Student: The target is a bacterial glutaredoxin: MDSLILKNQITIFTTTYCPYCTFAKDFLTRNALPFVEIDVTGNTSFREDLVKKTGGRTTVPQIFIGETSIGGYDDLMALSKTNNFEKLLKNAGIMLKNPLD

The starting binder is a nanobody, numbered sequentially along its chain: QVQLQESGGGLVQAGGSLRLSCAKSGRGDDILQYGWFRQAPGKEREFVAAISVASGRTNYADSVKGRFTILRDKGMNTAYLQMNSLEPEDTAVYYCAAKAIDESGRGGFEFWGQGTQVTVSS

Predicted structure:
Amino acid sequence: MDSLILKNQITIFTTTYCPYCTFAKDFLTRNALPFVEIDVTGNTSFREDLVKKTGGRTTVPQIFIGETSIGGYDDLMALSKTNNFEKLLKNAGIMLKNPLD
Amino acid sequence: QVQLQESGGGLVQAGGSLRLSCAKSGRGDDILQYGWFRQAPGKEREFVAAISVASGRTNYADSVKGRFTILRDKGMNTAYLQMNSLEPEDTAVYYCAAKAIDESGRGGFEFWGQGTQVTVSS
Repeated sequence: MDSLILKNQITIFTTTYCPYCTFAKDFLTRNALPFVEIDVTGNTSFREDLVKKTGGRTTVPQIFIGETSIGGYDDLMALSKTNNFEKLLKNAGIMLKNPLD
Repeated sequence: QVQLQESGGGLVQAGGSLRLSCAKSGRGDDILQYGWFRQAPGKEREFVAAISVASGRTNYADSVKGRFTILRDKGMNTAYLQMNSLEPEDTAVYYCAAKAIDESGRGGFEFWGQGTQVTVSS
């Protein structure tokens, strides 16, 4: 788990046939925010580890900015409307090139 | 730095209710999430509930769903855990925790209160 969540990247955990995972990836892509996708479909042991790593979150997508778990799609969108989003990106060495769409 | 102080613990009979409070003090850090954890004697600390400050989304352990509610105030200086339909199995020390933006990039719940005892008698 920890080798996949790197402090200088955005990491998104997904499953197959996950509309909110697609929405989250679309948001990151249109804002030129590179990310690494980890598909956890059918991997019960890995999903249990992810619940522990996120502090109890059981759904997908699960999004990390650097080593910080921010939650799912709704959390990403709500956070993106605050000054804290850019702070988290900066702490992970990620610079916004343009204002968020 | 962020300091957290729990209050509201105590003795209650099964079926009763308690509300725990978690007051944040200190300055500097923006809080992303508040969480509640608990530890019963001889057991590992376990997750109870969390709330994301920006979205208001909540998550609960299965064992407390429908009985416990995590809340936050408008200023987000205080988080609450409303505990209803308490059972003897809920007896534990309850800890408030916070996940903040930190330039170290640590992630996870970094700040912890000292704990408050909840005892549910049968």

Where do they meet?

Tutor: The target offers helical residues, including Asp74, Asp75, Ala78, Asn84, Lys87, Leu88 and Asn91, strand residues Thr68 and Ser69, and loop residues Gly55, Gly56, Arg57 and Glu67. The nanobody uses all three CDR loops and framework Phe47. Every structure and binding outcome here is computed, and none has been measured. Each mutant is built on and compared with the incumbent, the best design so far.

Student: The binder's Lys99, in CDR3, hydrogen-bonds to the backbone of target Ser69. Does K99L improve or worsen binding?

Tutor: It is predicted to worsen it greatly, and no reliable complex emerges. Leucine's side chain cannot donate a hydrogen bond, which probably leaves that backbone unpartnered.

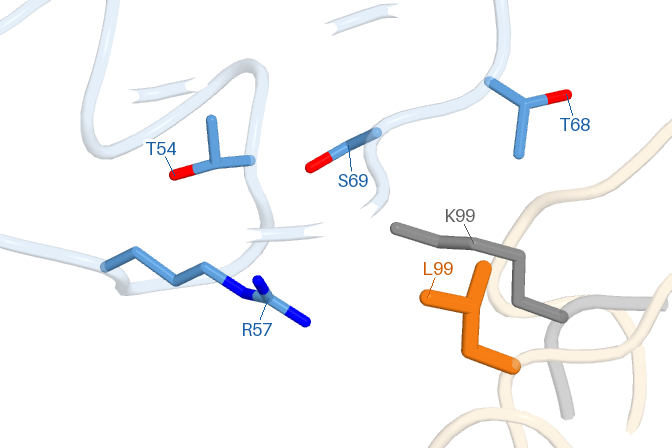
K99L near target Arg57, Thr68 and Ser69, with the old side chain gray, the new one orange and target residues blue. The close-ups each come from a single predicted structure, whose polar contacts are dashed; only those that persist from model to model count as bonds in the text.

Student: In CDR2, Ser55 rests against target Asp75 and hydrogen-bonds to it. Is S55Y a gain-of-binding variant?

Tutor: No, the predicted loss is large, with no trustworthy placement. Tyrosine keeps a hydroxyl, but its ring probably carries it too far for a spot that suits serine.

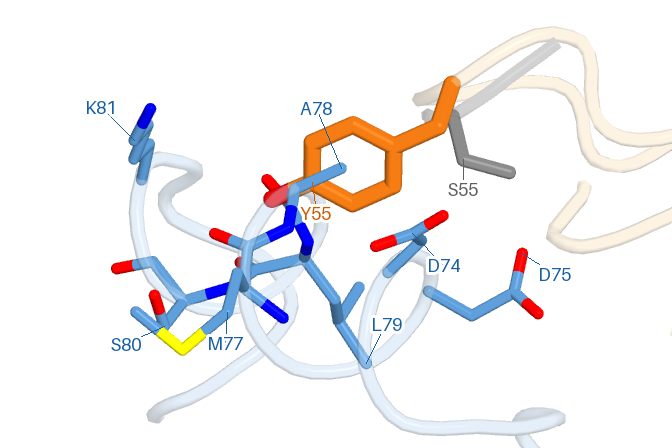
S55Y overlaid on the earlier pose, near target Asp74, Asp75 and Ala78.

Student: Take S55Y with I101Q and G108Y in CDR3. Besides Ser55's bond, Ile101 nestles against target Asn84, Lys87 and Leu88, and Gly108 grazes target Glu67. Does the modelled complex tighten or loosen?

Tutor: It loosens sharply, and the arrangement becomes uncertain. S55Y alone does similar damage, so we cannot judge the other two.

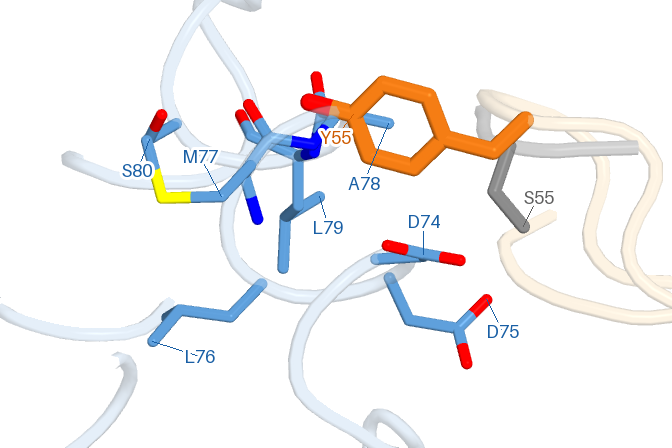
S55Y overlaid on the earlier pose, beside target Asp75, Ala78 and Leu79.

Student: Leu32, in CDR1, leans on target Leu88. Should I expect L32S to boost binding?

Tutor: No, expect a steep decline, with no dependable docking. Small, polar serine likely forfeits the hydrophobic contact between the leucines.

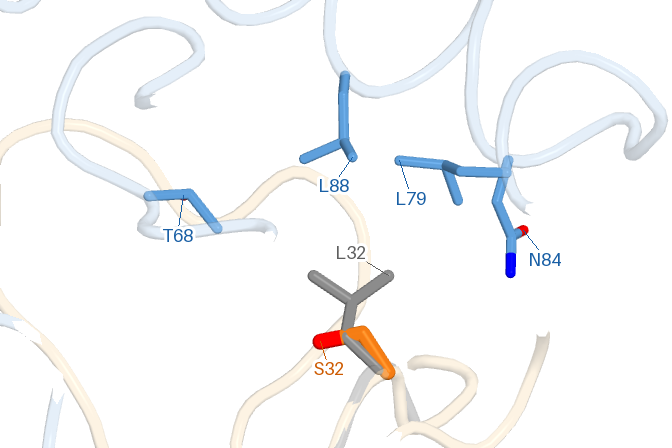
L32S overlaid on the earlier pose, near target Leu79 and Leu88.

Student: Ser55 bonds to target Asp75, Asn59 in CDR2 contacts target Arg57, and Gly105 in CDR3 brushes target Glu67. Do S55D, N59S and G105A together improve complementarity?

Tutor: No, predicted binding is much worse, and the model cannot settle on a complex. An aspartate facing target Asp74 and Asp75 could be repelled, though any of the three mutations might contribute.

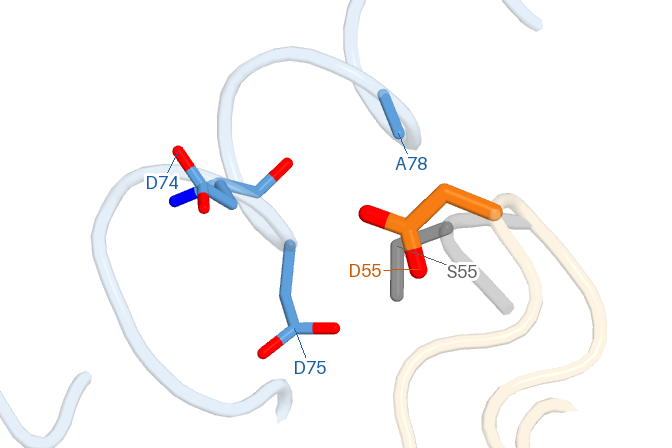
S55D overlaid on the earlier pose, near target Asp74, Asp75 and Ala78.

Student: Asp30, in CDR1, touches target Asn84 and forms a salt bridge with target Lys87. Does D30E help or hurt?

Tutor: It hurts in the prediction, though less drastically, and the binder's position is unclear. The charge is preserved, so the extra length may be what fits poorly.

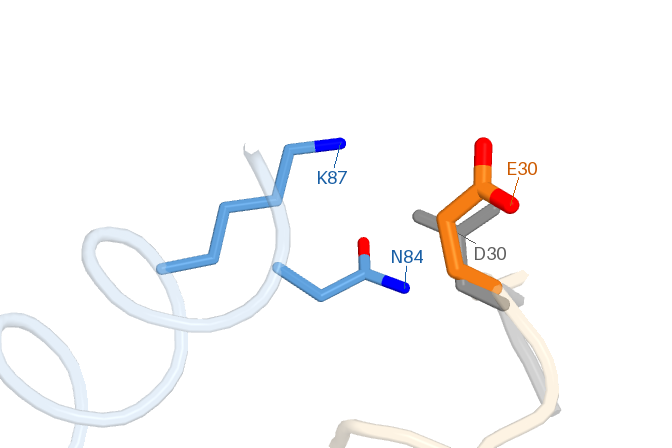
D30E beside target Asn84 and Lys87.

Student: D30Q changes that same salt-bridging residue. With it come E103D and G107R in CDR3, where Glu103 skims target Asn91 and Gly107 skims target Glu67 and Thr68. Does this mutant gain binding?

Tutor: No, it is predicted to lose heavily, without a credible binding mode. Glutamine gives up the charge and arginine adds bulk at a glycine, but their effects are not separable.

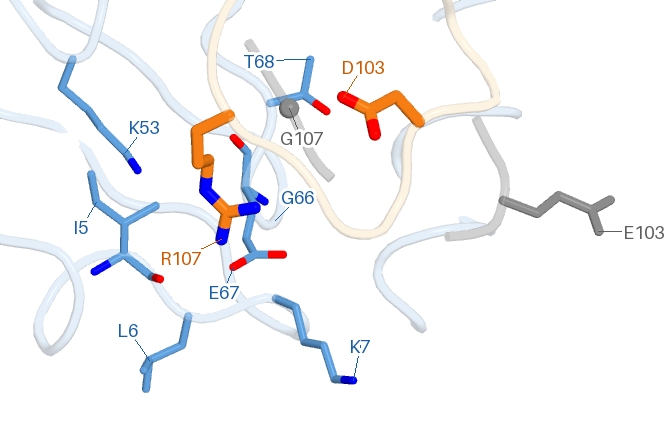
G107R and E103D overlaid on the earlier pose, with target Lys53, Glu67 and Thr68.

Student: Arg106, in CDR3, only just reaches target Glu67. In the model, does R106K tighten or loosen the complex?

Tutor: Neither; it is about the same, so the incumbent stays. Lys106 lightly touches target Glu67 and Thr68. Swapping positive residues at such a marginal contact apparently matters little.

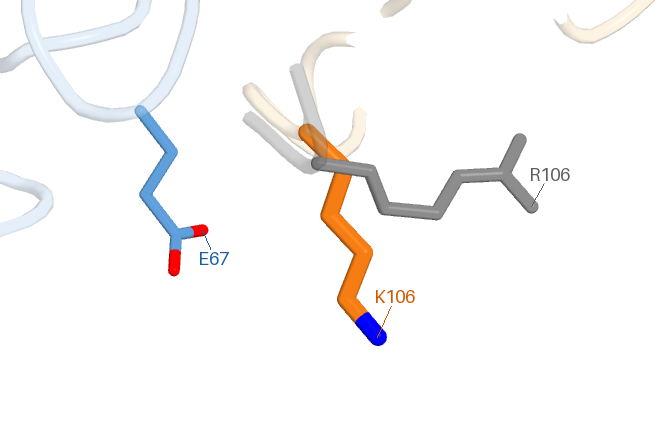
R106K near target Glu67.

Student: The backbone of Asp102, in CDR3, hydrogen-bonds to target Asn91, while Arg106 and Gly108 graze target Glu67. Should I expect a boost from D102H, R106Y and G108Y?

Tutor: No, expect a decline, with no firm placement. The added rings may crowd the loop, but the original contacts don't single out a cause.

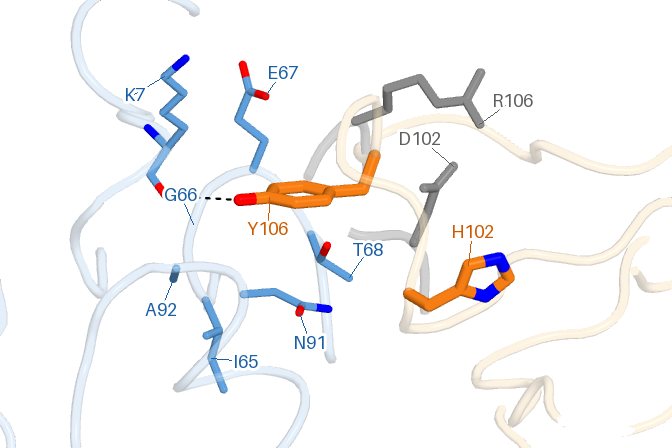
R106Y and D102H near target Glu67, Thr68 and Asn91.

Student: Ala54, in CDR2, sits against target Ala78, Ile101 against target Asn84, Lys87 and Leu88, and Gly108 at the fringe of target Glu67. Do A54G, I101Y and G108N improve the fit?

Tutor: No, computed binding falls a long way, and no convincing complex forms. Losing alanine's methyl or forcing a ring into isoleucine's place could each be responsible.

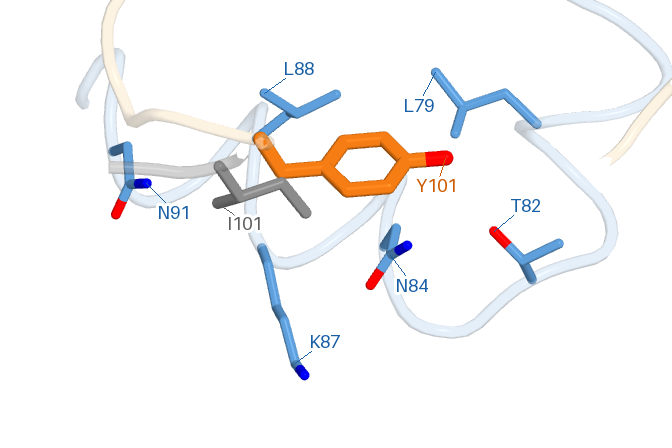
I101Y overlaid on the earlier pose, among target Asn84, Lys87 and Leu88.

Student: Gly105 makes only glancing contact with target Glu67. Does G105L improve or worsen binding?

Tutor: It worsens predicted binding severely, leaving the docking unresolved. So slight a contact doesn't explain that. Perhaps the loop needs glycine's flexibility or has no room for leucine.

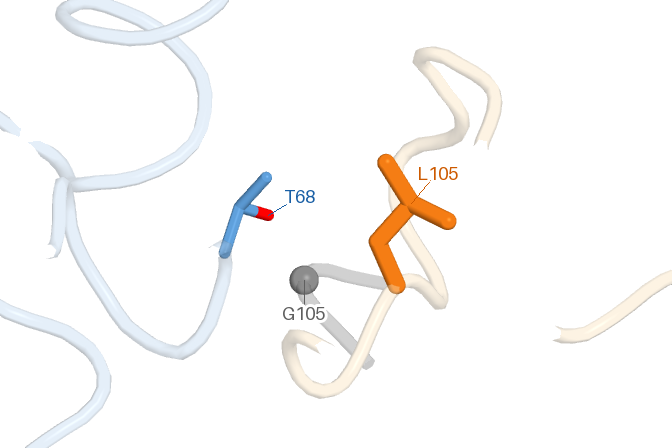
G105L overlaid on the earlier pose, near target Thr68.

Student: Back at Lys99 and its bond to the backbone of target Ser69, is K99Q a gain-of-binding variant?

Tutor: Yes, it is predicted to gain binding and becomes the incumbent. Gln99 keeps that bond. Elsewhere, binder Gln33 gains a hydrogen bond to target Arg57, and the backbone of binder Gly105 gains one to target Thr68. Glutamine can donate a bond as lysine does and leucine cannot, and shedding a positive charge near target Arg57 may help the loops settle.

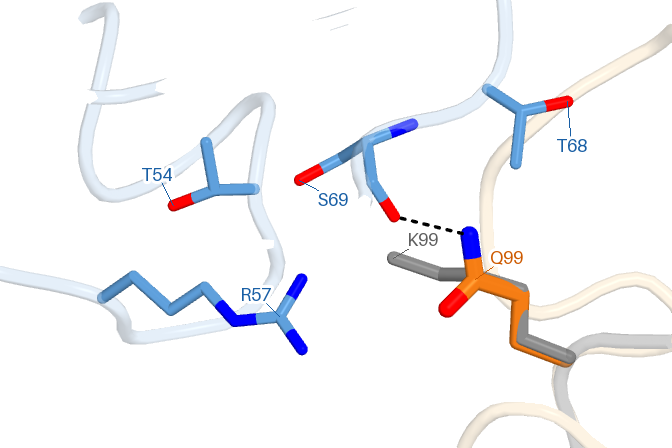
K99Q near target Arg57, Thr68 and Ser69.

Student: Now, with Gln99 in place, consider I101L, G105V and F109P, all in CDR3. Ile101 contacts target Asn84, Lys87 and Leu88, Gly105 has its backbone bond to target Thr68, and Phe109 brushes target Gly55. Is the modelled complex tighter or looser?

Tutor: Much looser, with no well-defined arrangement. Valine and proline both restrict the backbone and may distort the loop, so we can't say whether leucine at 101 would be tolerated.

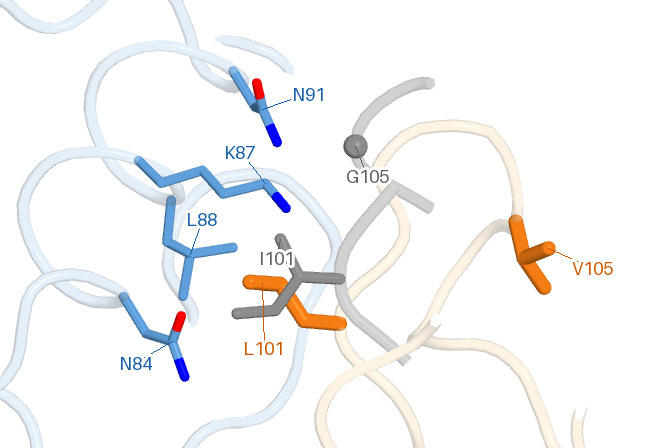
I101L and G105V, with target Asn84, Lys87, Leu88 and Asn91.

Student: Asn59 now lies against target Gly56 and Arg57. Should I expect N59Y to boost binding?

Tutor: No, expect a decline. Tyr59 still contacts target Arg57 but no longer Gly56. Hydrogen bonds from binder Ser52 to target Arg57 and from binder Gly105 to target Thr68 also disappear. In this setting, the ring seems to shift the interface without adding a bond in return.

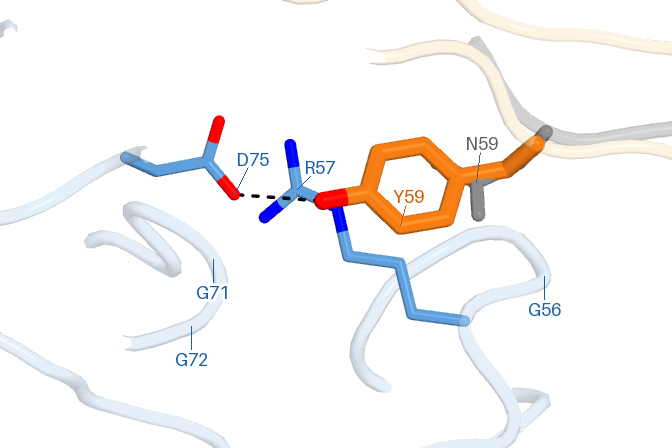
N59Y near target Gly56, Arg57 and Asp75.

Student: Does I101W improve complementarity where Ile101 meets target Asn84, Lys87 and Leu88?

Tutor: No, predicted binding worsens greatly, and the model finds no secure placement. Tryptophan is hydrophobic too, but probably too bulky to lie against this helix.

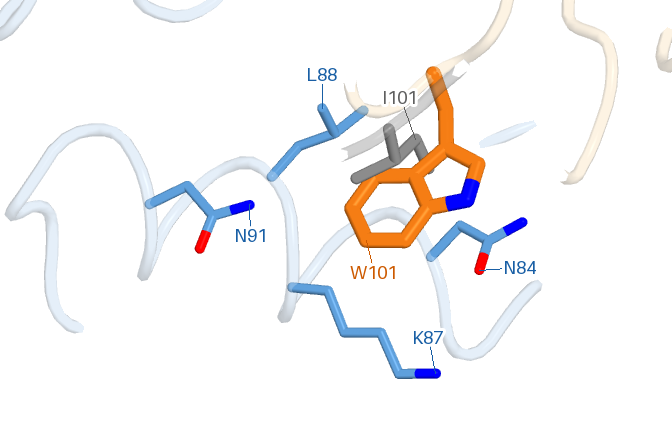
I101W among target Asn84, Lys87, Leu88 and Asn91.

Student: In the incumbent, Asp30 touches target Asn84, Leu32 touches target Leu88, and Ile101 touches both plus target Lys87. Can you tell me whether D30E, L32M and I101V together improve or worsen binding?

Tutor: They are predicted to worsen it drastically, with no reliable geometry. Each swap is conservative, but all alter the surface facing one helix, where small misfits may add up. D30E is also unfavorable alone in the starting design.

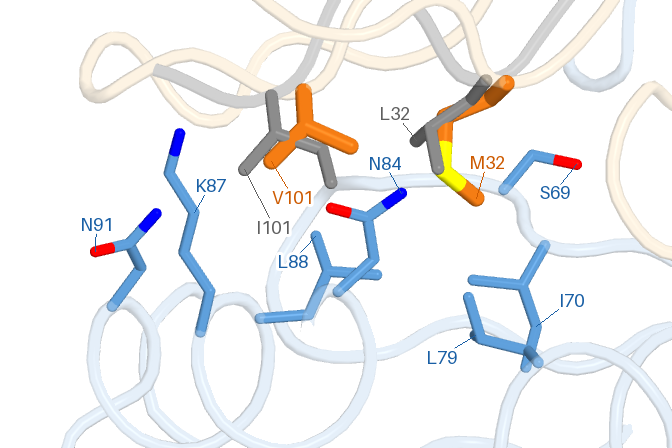
I101V and L32M near target Asn84, Lys87 and Leu88.

Student: Gly105 bonds through its backbone to target Thr68, while Arg106 and Gly107 skim target Glu67 and Thr68. Do G105P, R106E and G107L add up to a gain?

Tutor: No, to a large predicted loss, and the complex is poorly defined. Proline stiffens the backbone, glutamate brings like charge toward target Glu67, and leucine replaces another glycine. Any of these could matter.

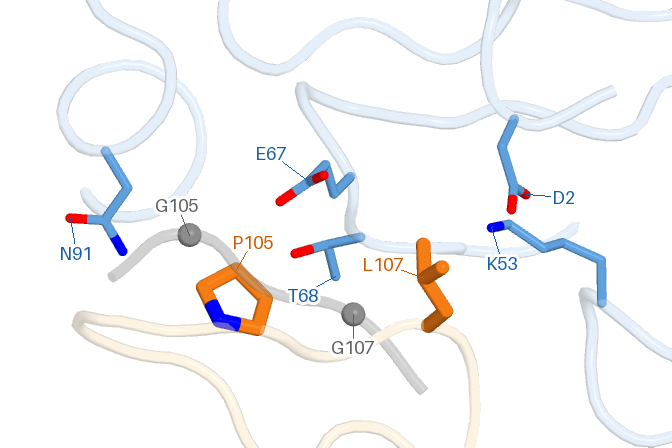
G107L and G105P near target Glu67, Thr68 and Asn91.

Student: Gln33, in CDR1, lies against target Arg57 and hydrogen-bonds to it, Asn59 contacts target Gly56 and Arg57, and Asp102's backbone bonds to target Asn91. Do Q33E, N59Y and D102L tighten or loosen the modelled complex?

Tutor: They tighten it, making this the incumbent. Glu33 forms a salt bridge with target Arg57. Tyr59 contacts target Gly56 and Arg57 and hydrogen-bonds to the arginine. Leu102 keeps the backbone bond, which needs no particular side chain.

The bonds from binder Ser52 to target Arg57 and binder Gly105 to target Thr68 vanish, as with N59Y alone, so losing them need not be decisive. Since N59Y alone is unfavorable, its companions evidently matter. Glu33 may hold the arginine where tyrosine can bond to it, but neither Q33E nor D102L is tested separately.

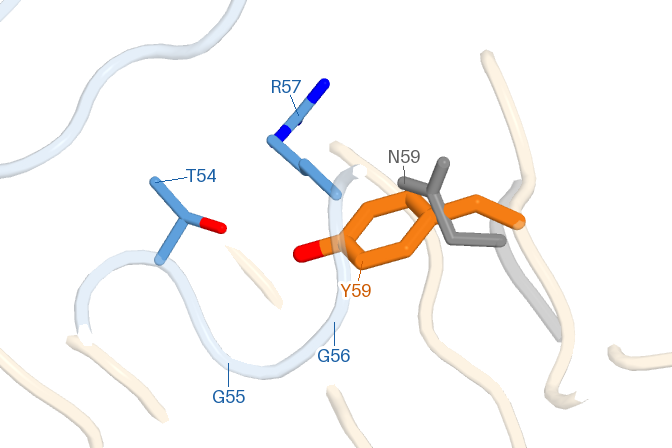
N59Y beside target Gly55, Gly56 and Arg57.

Student: Which design is best overall?

Tutor: That last mutant, carrying Q33E, N59Y, K99Q and D102L. Its predicted binding is far better than the starting design's, though the modelled interface is only moderately certain.

Its sequence is: QVQLQESGGGLVQAGGSLRLSCAKSGRGDDILEYGWFRQAPGKEREFVAAISVASGRTYYADSVKGRFTILRDKGMNTAYLQMNSLEPEDTAVYYCAAQAILESGRGGFEFWGQGTQVTVSS

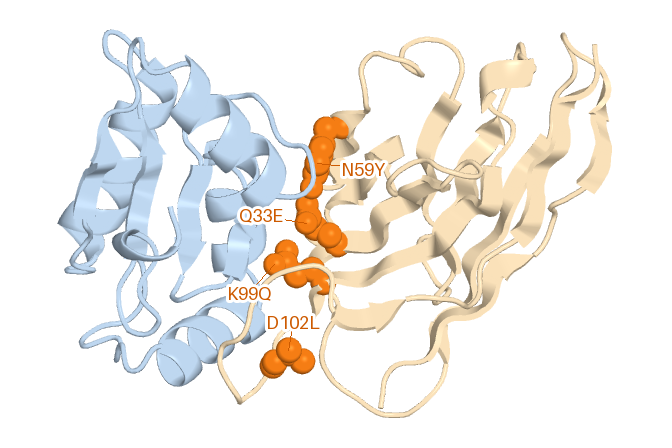
The whole final complex, with the target pale blue, the binder pale orange and side chains that differ from the start as orange spheres.

Student: What does this target want from a binder?

Tutor: The predictions favor a neutral hydrogen-bond donor, glutamine, at binder position 99, facing the backbone of target Ser69. Around target Arg57, they favor acidic Glu33 with Tyr59, supported only as a package with Leu102, whose backbone meets target Asn91.

Against target Asn84, Lys87 and Leu88, they favor keeping the binder's short, acidic Asp30 and aliphatic Leu32 and Ile101. At target Asp75, they favor small, polar Ser55. Binder Ser52 also bonds to that aspartate, the binder's own Arg57 pairs with target Asp74, and framework Phe47 covers target Gly55 and Gly56, though those three are never mutated.

They argue against leucine at binder position 99, serine at 32, glutamate at 30, large rings at 55 or 101, and Tyr59 on its own. Binder Gly105 is best left alone, since every mutant replacing it fares far worse in the model, even though its contact with the target is light.